# Side-chain changes in a nanobody against a Fic/DOC family protein

The starting design was a 121-residue nanobody (VHH) directed at a Fic/DOC family protein from Cyclobacteriaceae. The model could not place it on the target with confidence, so it had no dependable contacts. All structures here were computed rather than measured, and every effect on binding is a prediction drawn from them.

Target sequence, possibly one domain of the protein: MDWLNHFAKGLELLDDYDHENLDKKGLSKRQANYPELSDYKMVILAMRSDFESGVFGKEKDGSFESAISQITKGFGDEDFYPTLEEKAATLLYLIVKNHGFVDGNKRIAAACFLLFLQSNDLLHNSEGISIISNDALASLTLFLASSKPDEMDTVKKLVISVLNRNN

Starting nanobody: QVQLVETGGGLVQPGGSLRLSCTASGFWFILFNMHWVRQAPGKGLEWLSSIKALDFDTSYADSVKGRFTISRDNAKNTLYLQMNSLQPDDTAVYFCARSFLLDFFDDFDYWGQGTQVTVSS

Predicted complex (target, then binder):
């Protein structure tokens, strides 16, 4: 029976994608614990030894810092991205699409996404099961990278839905 | 500074068990798939087992499947290898290694110093 339930969740996600019924809102409406810019940069530095490019993680401009700052913004007491899932999805999207690095944007975006989730106790559910698999993260990141600008809301909702429904 | 330190090796009789540990520091452990590799005397490197960073999905070489169990404790930044039913041809230096979670070919970019396991009567 459990395998049918896992199948049903995946089929439901596909159906919601086709019918524009993806989750707009995250489930975790709690105070975010934001990693420091230096924490993100330490992760990028540790990745650099893996990838051989002399320009991996080399910033073109300030758009990386802007993406990190964006998820903290709001008016008064209201965040622009009120849930942890919305913050995480926005972070992943902005790093991928803004192309703030000469090389490594997709891999850096995925790593920063995971750092944010871990910092907020959202990487594993209450049963210790990962909220996202390696292959799912790779596939979502590639999907975001290939998406058109007018698909931003849809691809962000897809990430939010994956995070909500694997919780 | 990235470090991987293996412990738990030693001398054991055939049929015995050992548990190896690999303590990681200097990097975000959760971003890395972790691996065990061994080198028997006079032989090349033999991959034994891997455990993925996020879902803890495991894989094993046929030579150790059913006898060895890989696990990780992200809270302790520690990788484990439980080795059961050890045989003399398991005698080797055992290394842990890391690869980035999205590295499809598992390029091992950092290795521990190794720990000796000797299985003899």
């Amino acid at each position: 029976m459990d395998w049918l339930n896992h199948f049903a969740k995946g089929l439901e996600l596909l159906d919601d994608y086709d019918h524009e019924n993806l989750d707009k809102k995250g489930l975790s409406k709690r105070q975010a614990n934001y990693p420091e810019l230096s924490d993100y940069k330490m992760v990028i530095l540790a990745m650099r030894s893996d990838f051989e490019s002399g320009v991996f993680g080399k910033e073109k401009d300030g758009s990386f810092e802007s993406a990190i700052s964006q998820i903290t913004k709001g008016f008064g007491d209201e965040d622009f991205y009120p849930t942890l899932e919305e913050k995480a999805a926005t972070l992943l999207y902005l790093i991928v699409k803004n192309h703030g690095f000469v090389d490594g944007n997709k891999r850096i975006a995925a790593a920063c996404f995971l750092l944010f989730l871990q910092s907020n106790d959202l990487l594993h559910n209450s049963e210790g099961i990962s909220i996202i698999s390696n292959d799912a993260l790779a596939s979502l990141t590639l999907f975001l990278a290939s998406s058109k600008p007018d698909e931003m809301d849809t691809v962000k909702k897809l990430v939010i839905s994956v995070l909500n429904r694997n919780n | 500074q990235v470090q991987l330190v293996e412990t738990g090796g030693g001398l054991v009789q055939p049929g015995g068990s050992l548990r190896l540990s690999c303590t990681a520091s200097g990097f975000w452990f959760i971003l890395f798939n972790m691996h065990w590799v061994r080198q028997a005397p006079g032989k090349g490197l033999e991959w034994l087992s891997s455990i993925k960073a996020l879902d803890f999905d495991t894989s094993y070489a046929d030579s150790v499947k059913g006898r060895f169990t890989i696990s990780r404790d992200n809270a302790k930044n520690t990788l484990y290898l439980q080795m059961n039913s050890l045989q003399p041809d398991d005698t080797a230096v055992y290394f842990c290694a890391r690869s980035f979670l999205l590295d499809f070919f598992d390029d091992f970019d950092y290795w521990g110093q190794g720990t000796q396991v000797t299985v003899s009567s």

Residues are numbered sequentially along each chain, not by an antibody scheme. CDR1, CDR2 and CDR3 are the nanobody's binding loops. Each candidate made one change to the best design so far and was compared with it.

## Asn33 to Asp

Changing the binder's Asn33 to Asp in CDR1 made it less likely to bind, by the model. Neither version had a reliable pose. Asp keeps nearly the shape of Asn, so the cost may have come from adding a negative charge or losing the amide's hydrogen-bond donor.

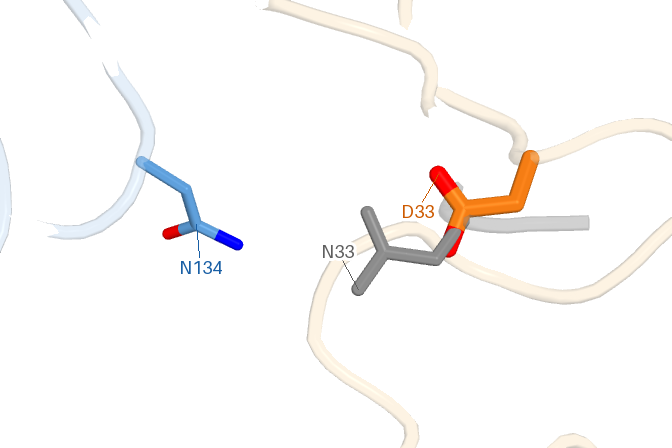
Binder Asn33 (old side chain, gray) to Asp (new side chain, orange), with target Asn134 in blue. In every panel, a dashed line is a polar contact in that particular model; some don't hold up in repeat predictions, and the text doesn't count them.

## Leu54 to Ile

With Leu54 changed to Ile in CDR2, the candidate was predicted to be less likely to bind. Ile is equally large and similarly hydrophobic, but branches closer to the backbone. Shape may therefore have mattered, though neither pose was certain enough to show how.

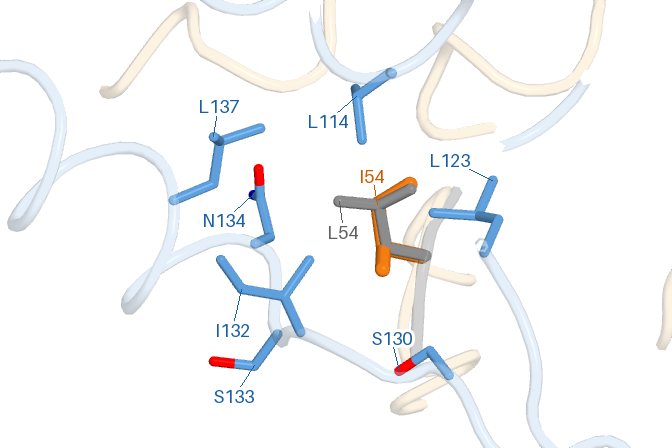
Binder Leu54 to Ile, with target residues including Leu114, Leu123, Asn134 and Leu137.

## Phe100 to Ile

In CDR3, Phe100 to Ile lowered the modelled likelihood of binding. A broad aromatic ring gave way to a smaller, branched side chain with less surface for packing. No trustworthy contacts were available to confirm that explanation.

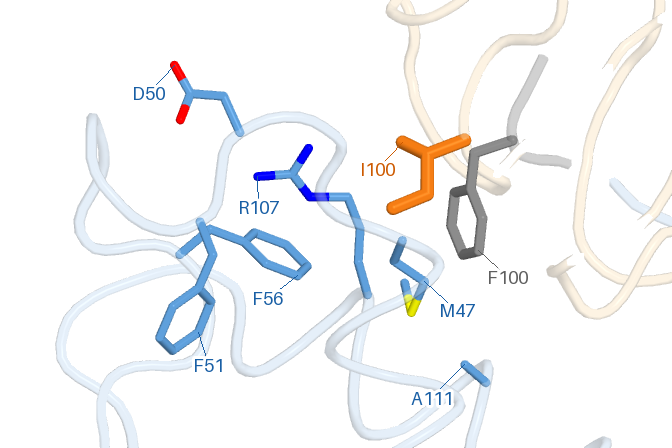
Binder Phe100 to Ile, shown with target Met47, Phe51, Arg107 and Ala111, among others.

## Leu54 to Tyr

The model judged the candidate carrying Leu54 to Tyr less likely to bind. Tyr brought a bulky ring and a polar hydroxyl into CDR2. Together with the Ile result, this suggested a preference for leucine's particular shape, although the binder's placement remained unresolved.

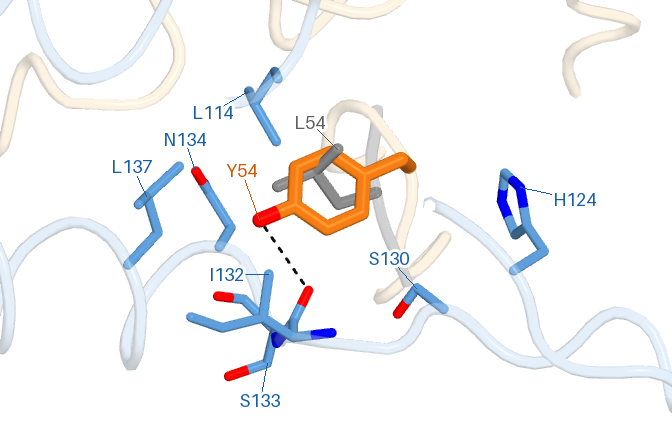
Binder Leu54 to Tyr, with target residues including Leu114, His124, Ile132 and Asn134.

## Phe32 to His

Phe32 to His, in CDR1, left the nanobody less likely to bind in the prediction. His retains a flat ring but is smaller and more polar. Without a settled pose, an effect on target contact could not be separated from one on the loop's own packing.

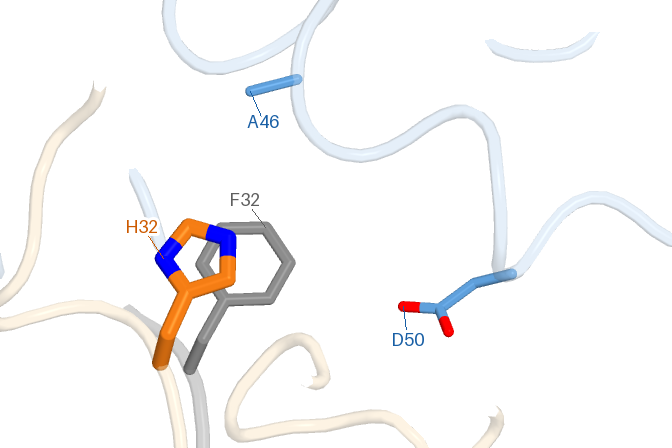
Binder Phe32 to His, alongside target Ala46 and Asp50.

## Phe100 to Lys

When Phe100 was changed to Lys, binding became less likely by the model. This put a flexible, positively charged chain in place of the CDR3 ring. The poses were too uncertain to explain the result, but Lys and Ile had the loss of that ring in common.

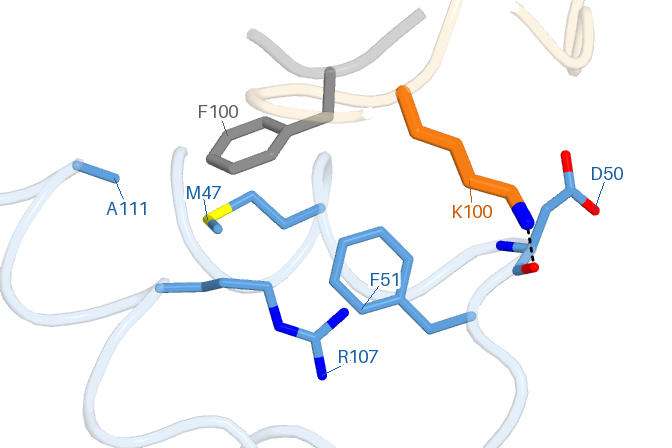
Binder Phe100 to Lys, with target Met47, Asp50, Phe51, Arg107 and Ala111.

## Trp28 to Tyr

The CDR1 change Trp28 to Tyr gave a candidate that the model found less likely to bind. Neither version was placed reliably. Since Tyr is also aromatic, the larger double ring of Trp may have offered something a single ring could not.

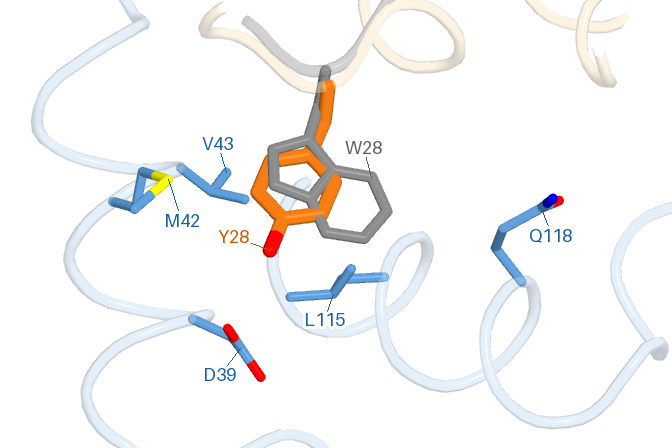
Binder Trp28 to Tyr, shown with target Asp39, Met42, Val43, Leu115 and Gln118.

## Asp55 to Asn

Changing Asp55 to Asn in CDR2 reduced the predicted chance of binding. The swap removed a negative charge while preserving size. The carboxylate may have been the more suitable hydrogen-bond acceptor, but these uncertain structures established no partner for it.

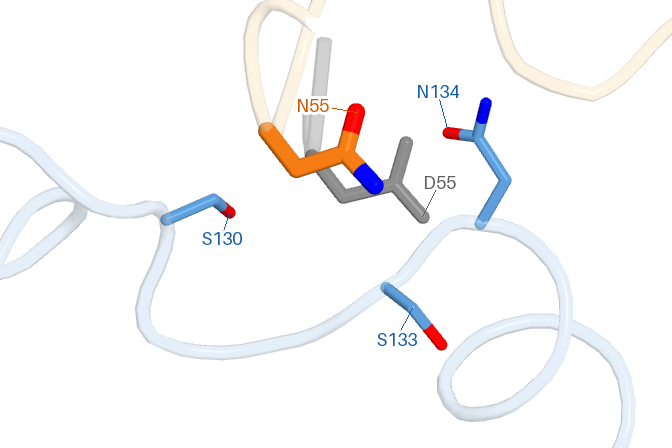
Binder Asp55 to Asn, with target Ser130, Ser133 and Asn134.

## Ile30 to Thr

After Ile30 was changed to Thr, the nanobody was less likely to bind, according to the model. Thr kept the branch next to the CDR1 backbone but was smaller and carried a hydroxyl. Lost hydrophobic surface was a plausible cause, with no dependable pose to check it against.

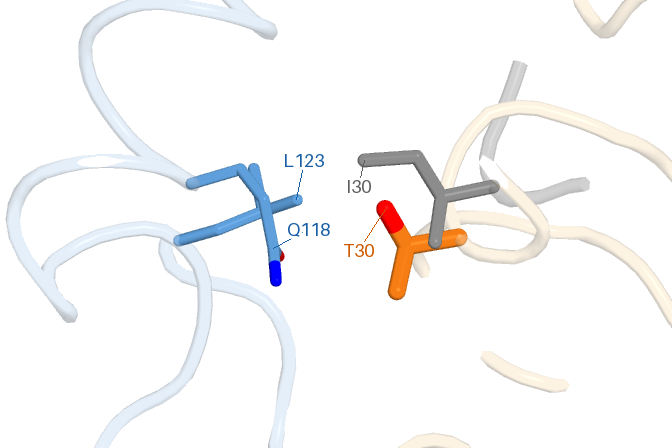
Binder Ile30 to Thr, alongside target Gln118 and Leu123.

## Asp109 to Glu

Asp109 to Glu in CDR3 came out of the model as less likely to bind. The charge stayed the same while the side chain grew by one carbon, which pointed to reach or flexibility as the issue. Contacts could not be assigned with confidence for either residue.

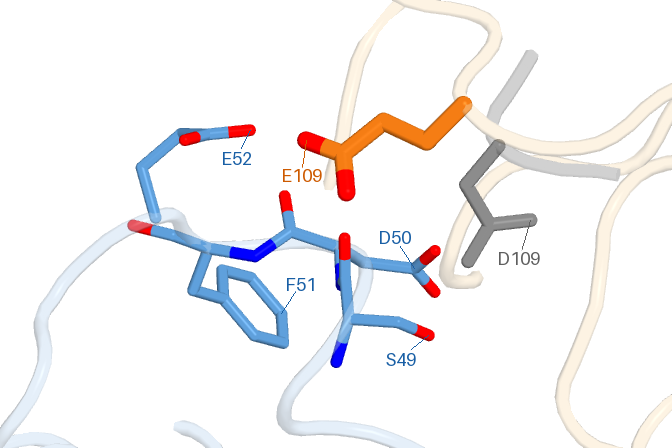
Binder Asp109 to Glu, with target Ser49, Asp50, Phe51 and Glu52.

## Phe100 to Val

A candidate with Phe100 changed to Val was computed to be less likely to bind. Like Ile, Val kept this CDR3 position hydrophobic, so hydrophobicity alone seemed insufficient to replace the ring. The pose again stayed undetermined.

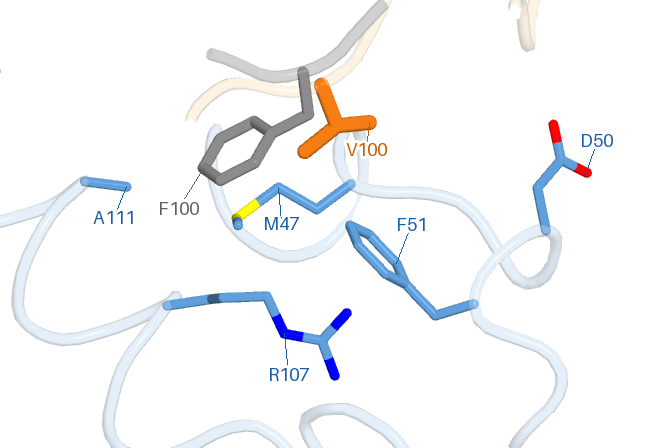
Binder Phe100 to Val, shown with target Met47, Asp50, Phe51, Arg107 and Ala111.

## Arg98 to Phe

Arg98 to Phe, at the base of CDR3, left the nanobody about as likely to bind as before, by the model. Exchanging a positive charge for an aromatic ring is chemically substantial, and the uncertain poses did not explain why it mattered so little. The change was not kept.

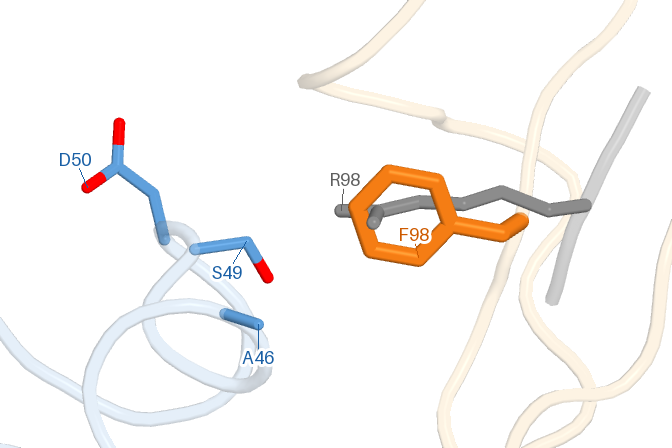
Binder Arg98 to Phe, with target Ala46, Ser49 and Asp50.

## Phe100 to Pro

Changing Phe100 to Pro made binding less likely in the model. Pro restricts the backbone, but it also lacks the aromatic ring, as did every other replacement here. No reliable pose distinguished these effects. The starting nanobody remained the best design so far.

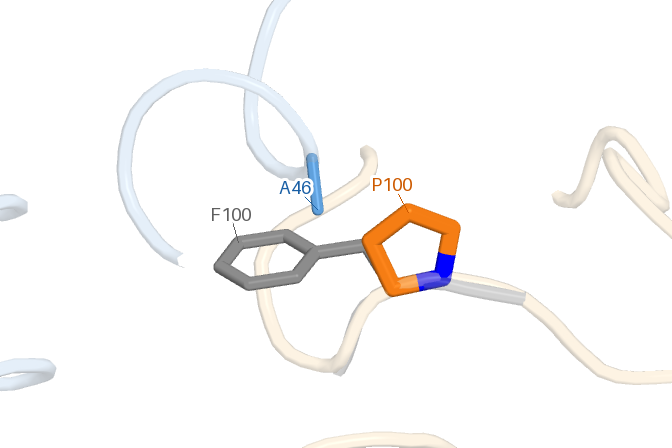
Binder Phe100 to Pro, with the old binder laid onto the new pose and target Ala46 drawn.

## Ile30 to Leu

With Ile30 changed to Leu in CDR1, the candidate was far more likely to bind, by the model, and became the best design so far. Where the Ile version had no dependable placement, this one adopted a defined pose, with Leu30 resting against the target's Leu123.

Two leucines make a natural hydrophobic pairing. Ile and Thr both branch at the first side-chain carbon, whereas Leu branches one carbon farther out. That geometry may have let it reach Leu123 without crowding its own loop, although this contact alone did not fully explain so large a gain.

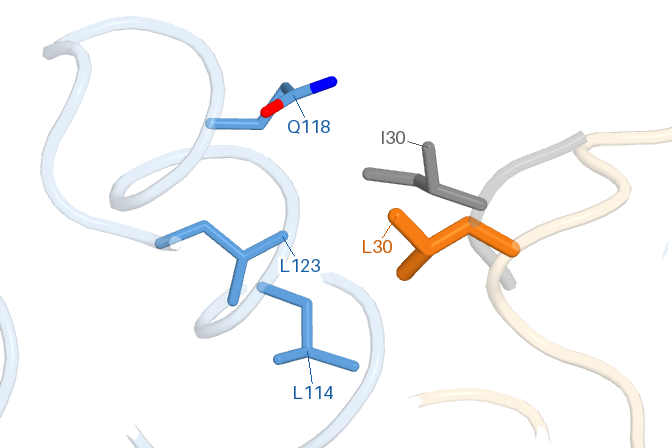
Binder Ile30 to Leu, with target Leu114, Gln118 and Leu123.

## Trp28 to Leu

Trp28 to Leu, made in the design carrying Leu30, left it far less likely to bind in the prediction. Trp28 had lain against the target's Val43, Leu114, Leu115 and Gln118, a mostly hydrophobic helical surface. With Leu there, the model could no longer place the binder reliably. The smaller side chain probably could not span that patch, which would also fit the earlier Tyr result.

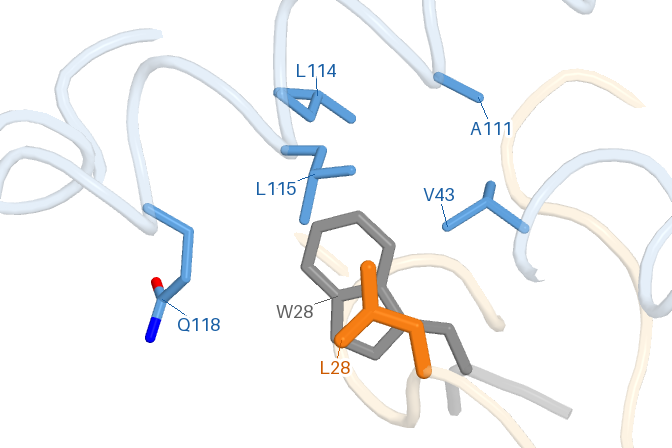
Binder Trp28 to Leu, shown with target Val43, Ala111, Leu114, Leu115 and Gln118.

## Ala53 to Ser

The model rated the candidate with Ala53 changed to Ser in CDR2 more likely to bind, and the change was carried forward with Leu30. Ala53 had only grazed the target's Asn134, whereas Ser53 formed a hydrogen bond with it. Serine adds a hydroxyl with little extra bulk, which suits an amide partner.

Other contacts shifted too. The binder's Asp55 gained hydrogen bonds from its own backbone to Asn134 and to the backbone of Asn134, and its Phe104 came to rest on target Trp3. Meanwhile, binder Leu54 lost its contact with target Ser133, and binder Arg98 lost a hydrogen bond to the backbone of target Ala46. The richer bonding around Asn134 plausibly outweighed those losses.

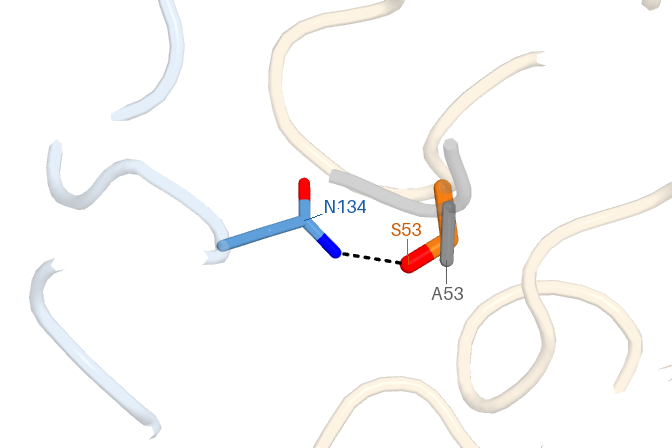
Binder Ala53 to Ser, alongside target Asn134.

## Trp28 to Ser

Changing Trp28 to Ser in the design carrying Leu30 and Ser53 made it far less likely to bind, by the model. The Trp ring had covered target Val43, Leu114, Leu115 and Gln118, and without it the pose became uncertain. Small, polar Ser presumably offered that surface too little to pack against, so Trp28 stayed.

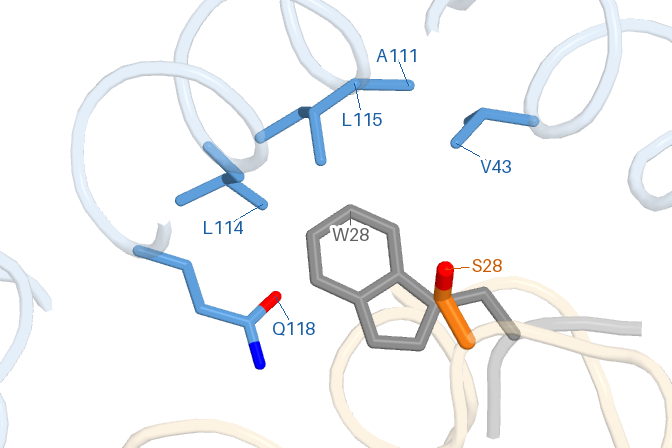
Binder Trp28 to Ser, with target Val43, Ala111, Leu114, Leu115 and Gln118.

## The design with Ile30 to Leu and Ala53 to Ser

The best design overall carried Ile30 to Leu and Ala53 to Ser. By the model, it was far more likely to bind than the start, although its interface was predicted with only moderate confidence.

Final nanobody: QVQLVETGGGLVQPGGSLRLSCTASGFWFLLFNMHWVRQAPGKGLEWLSSIKSLDFDTSYADSVKGRFTISRDNAKNTLYLQMNSLQPDDTAVYFCARSFLLDFFDDFDYWGQGTQVTVSS

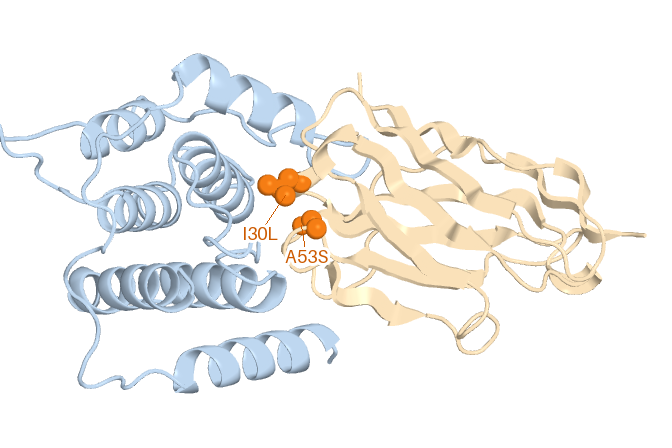
The whole final complex, with the target pale blue, the binder pale orange and the changed side chains, Leu30 and Ser53, as orange spheres.

## What this target wants from a binder

In CDR1, the predictions favored hydrophobic side chains of specific size and shape. They called for a broad Trp at position 28, over the target's Val43, Leu114 and Leu115, and for Leu rather than Ile or Thr at position 30, against target Leu123. Binder Leu31, which was never varied, extended this packing to target Met47 and Ala111.

Around the target's Asn134, they favored compact hydrogen-bonding residues: the binder's Asn33, Ser53 and Asp55. Binder Leu54 lay against target Leu114 and Asn134 and bonded to the latter through its backbone, while the untested Lys52 formed a salt bridge with target Asp135.

In CDR3, they favored an aromatic Phe100, which in the final model lay on target Met47 and Arg107. Binder Leu102 contacted target Arg107, Ala110, Leu137, Ala138 and Thr141, Phe104 met target Trp3, His6, Ala138 and Leu142, and Phe105 touched target Asp2, though none of these three was varied. Binder Asp109 rested on target Ser49, close to the like charge of target Glu52. Glu kept that charge and fared worse, and no neutral residue was tried.

Above all, the predictions argued against shrinking Trp28. They also disfavored removing the ring of Phe100, replacing Leu54 with Ile or Tyr, putting His at position 32, and swapping amide and acid at positions 33 and 55. Those changes were tested only while the binder lacked a reliable pose, so the structural reasons for them remain tentative.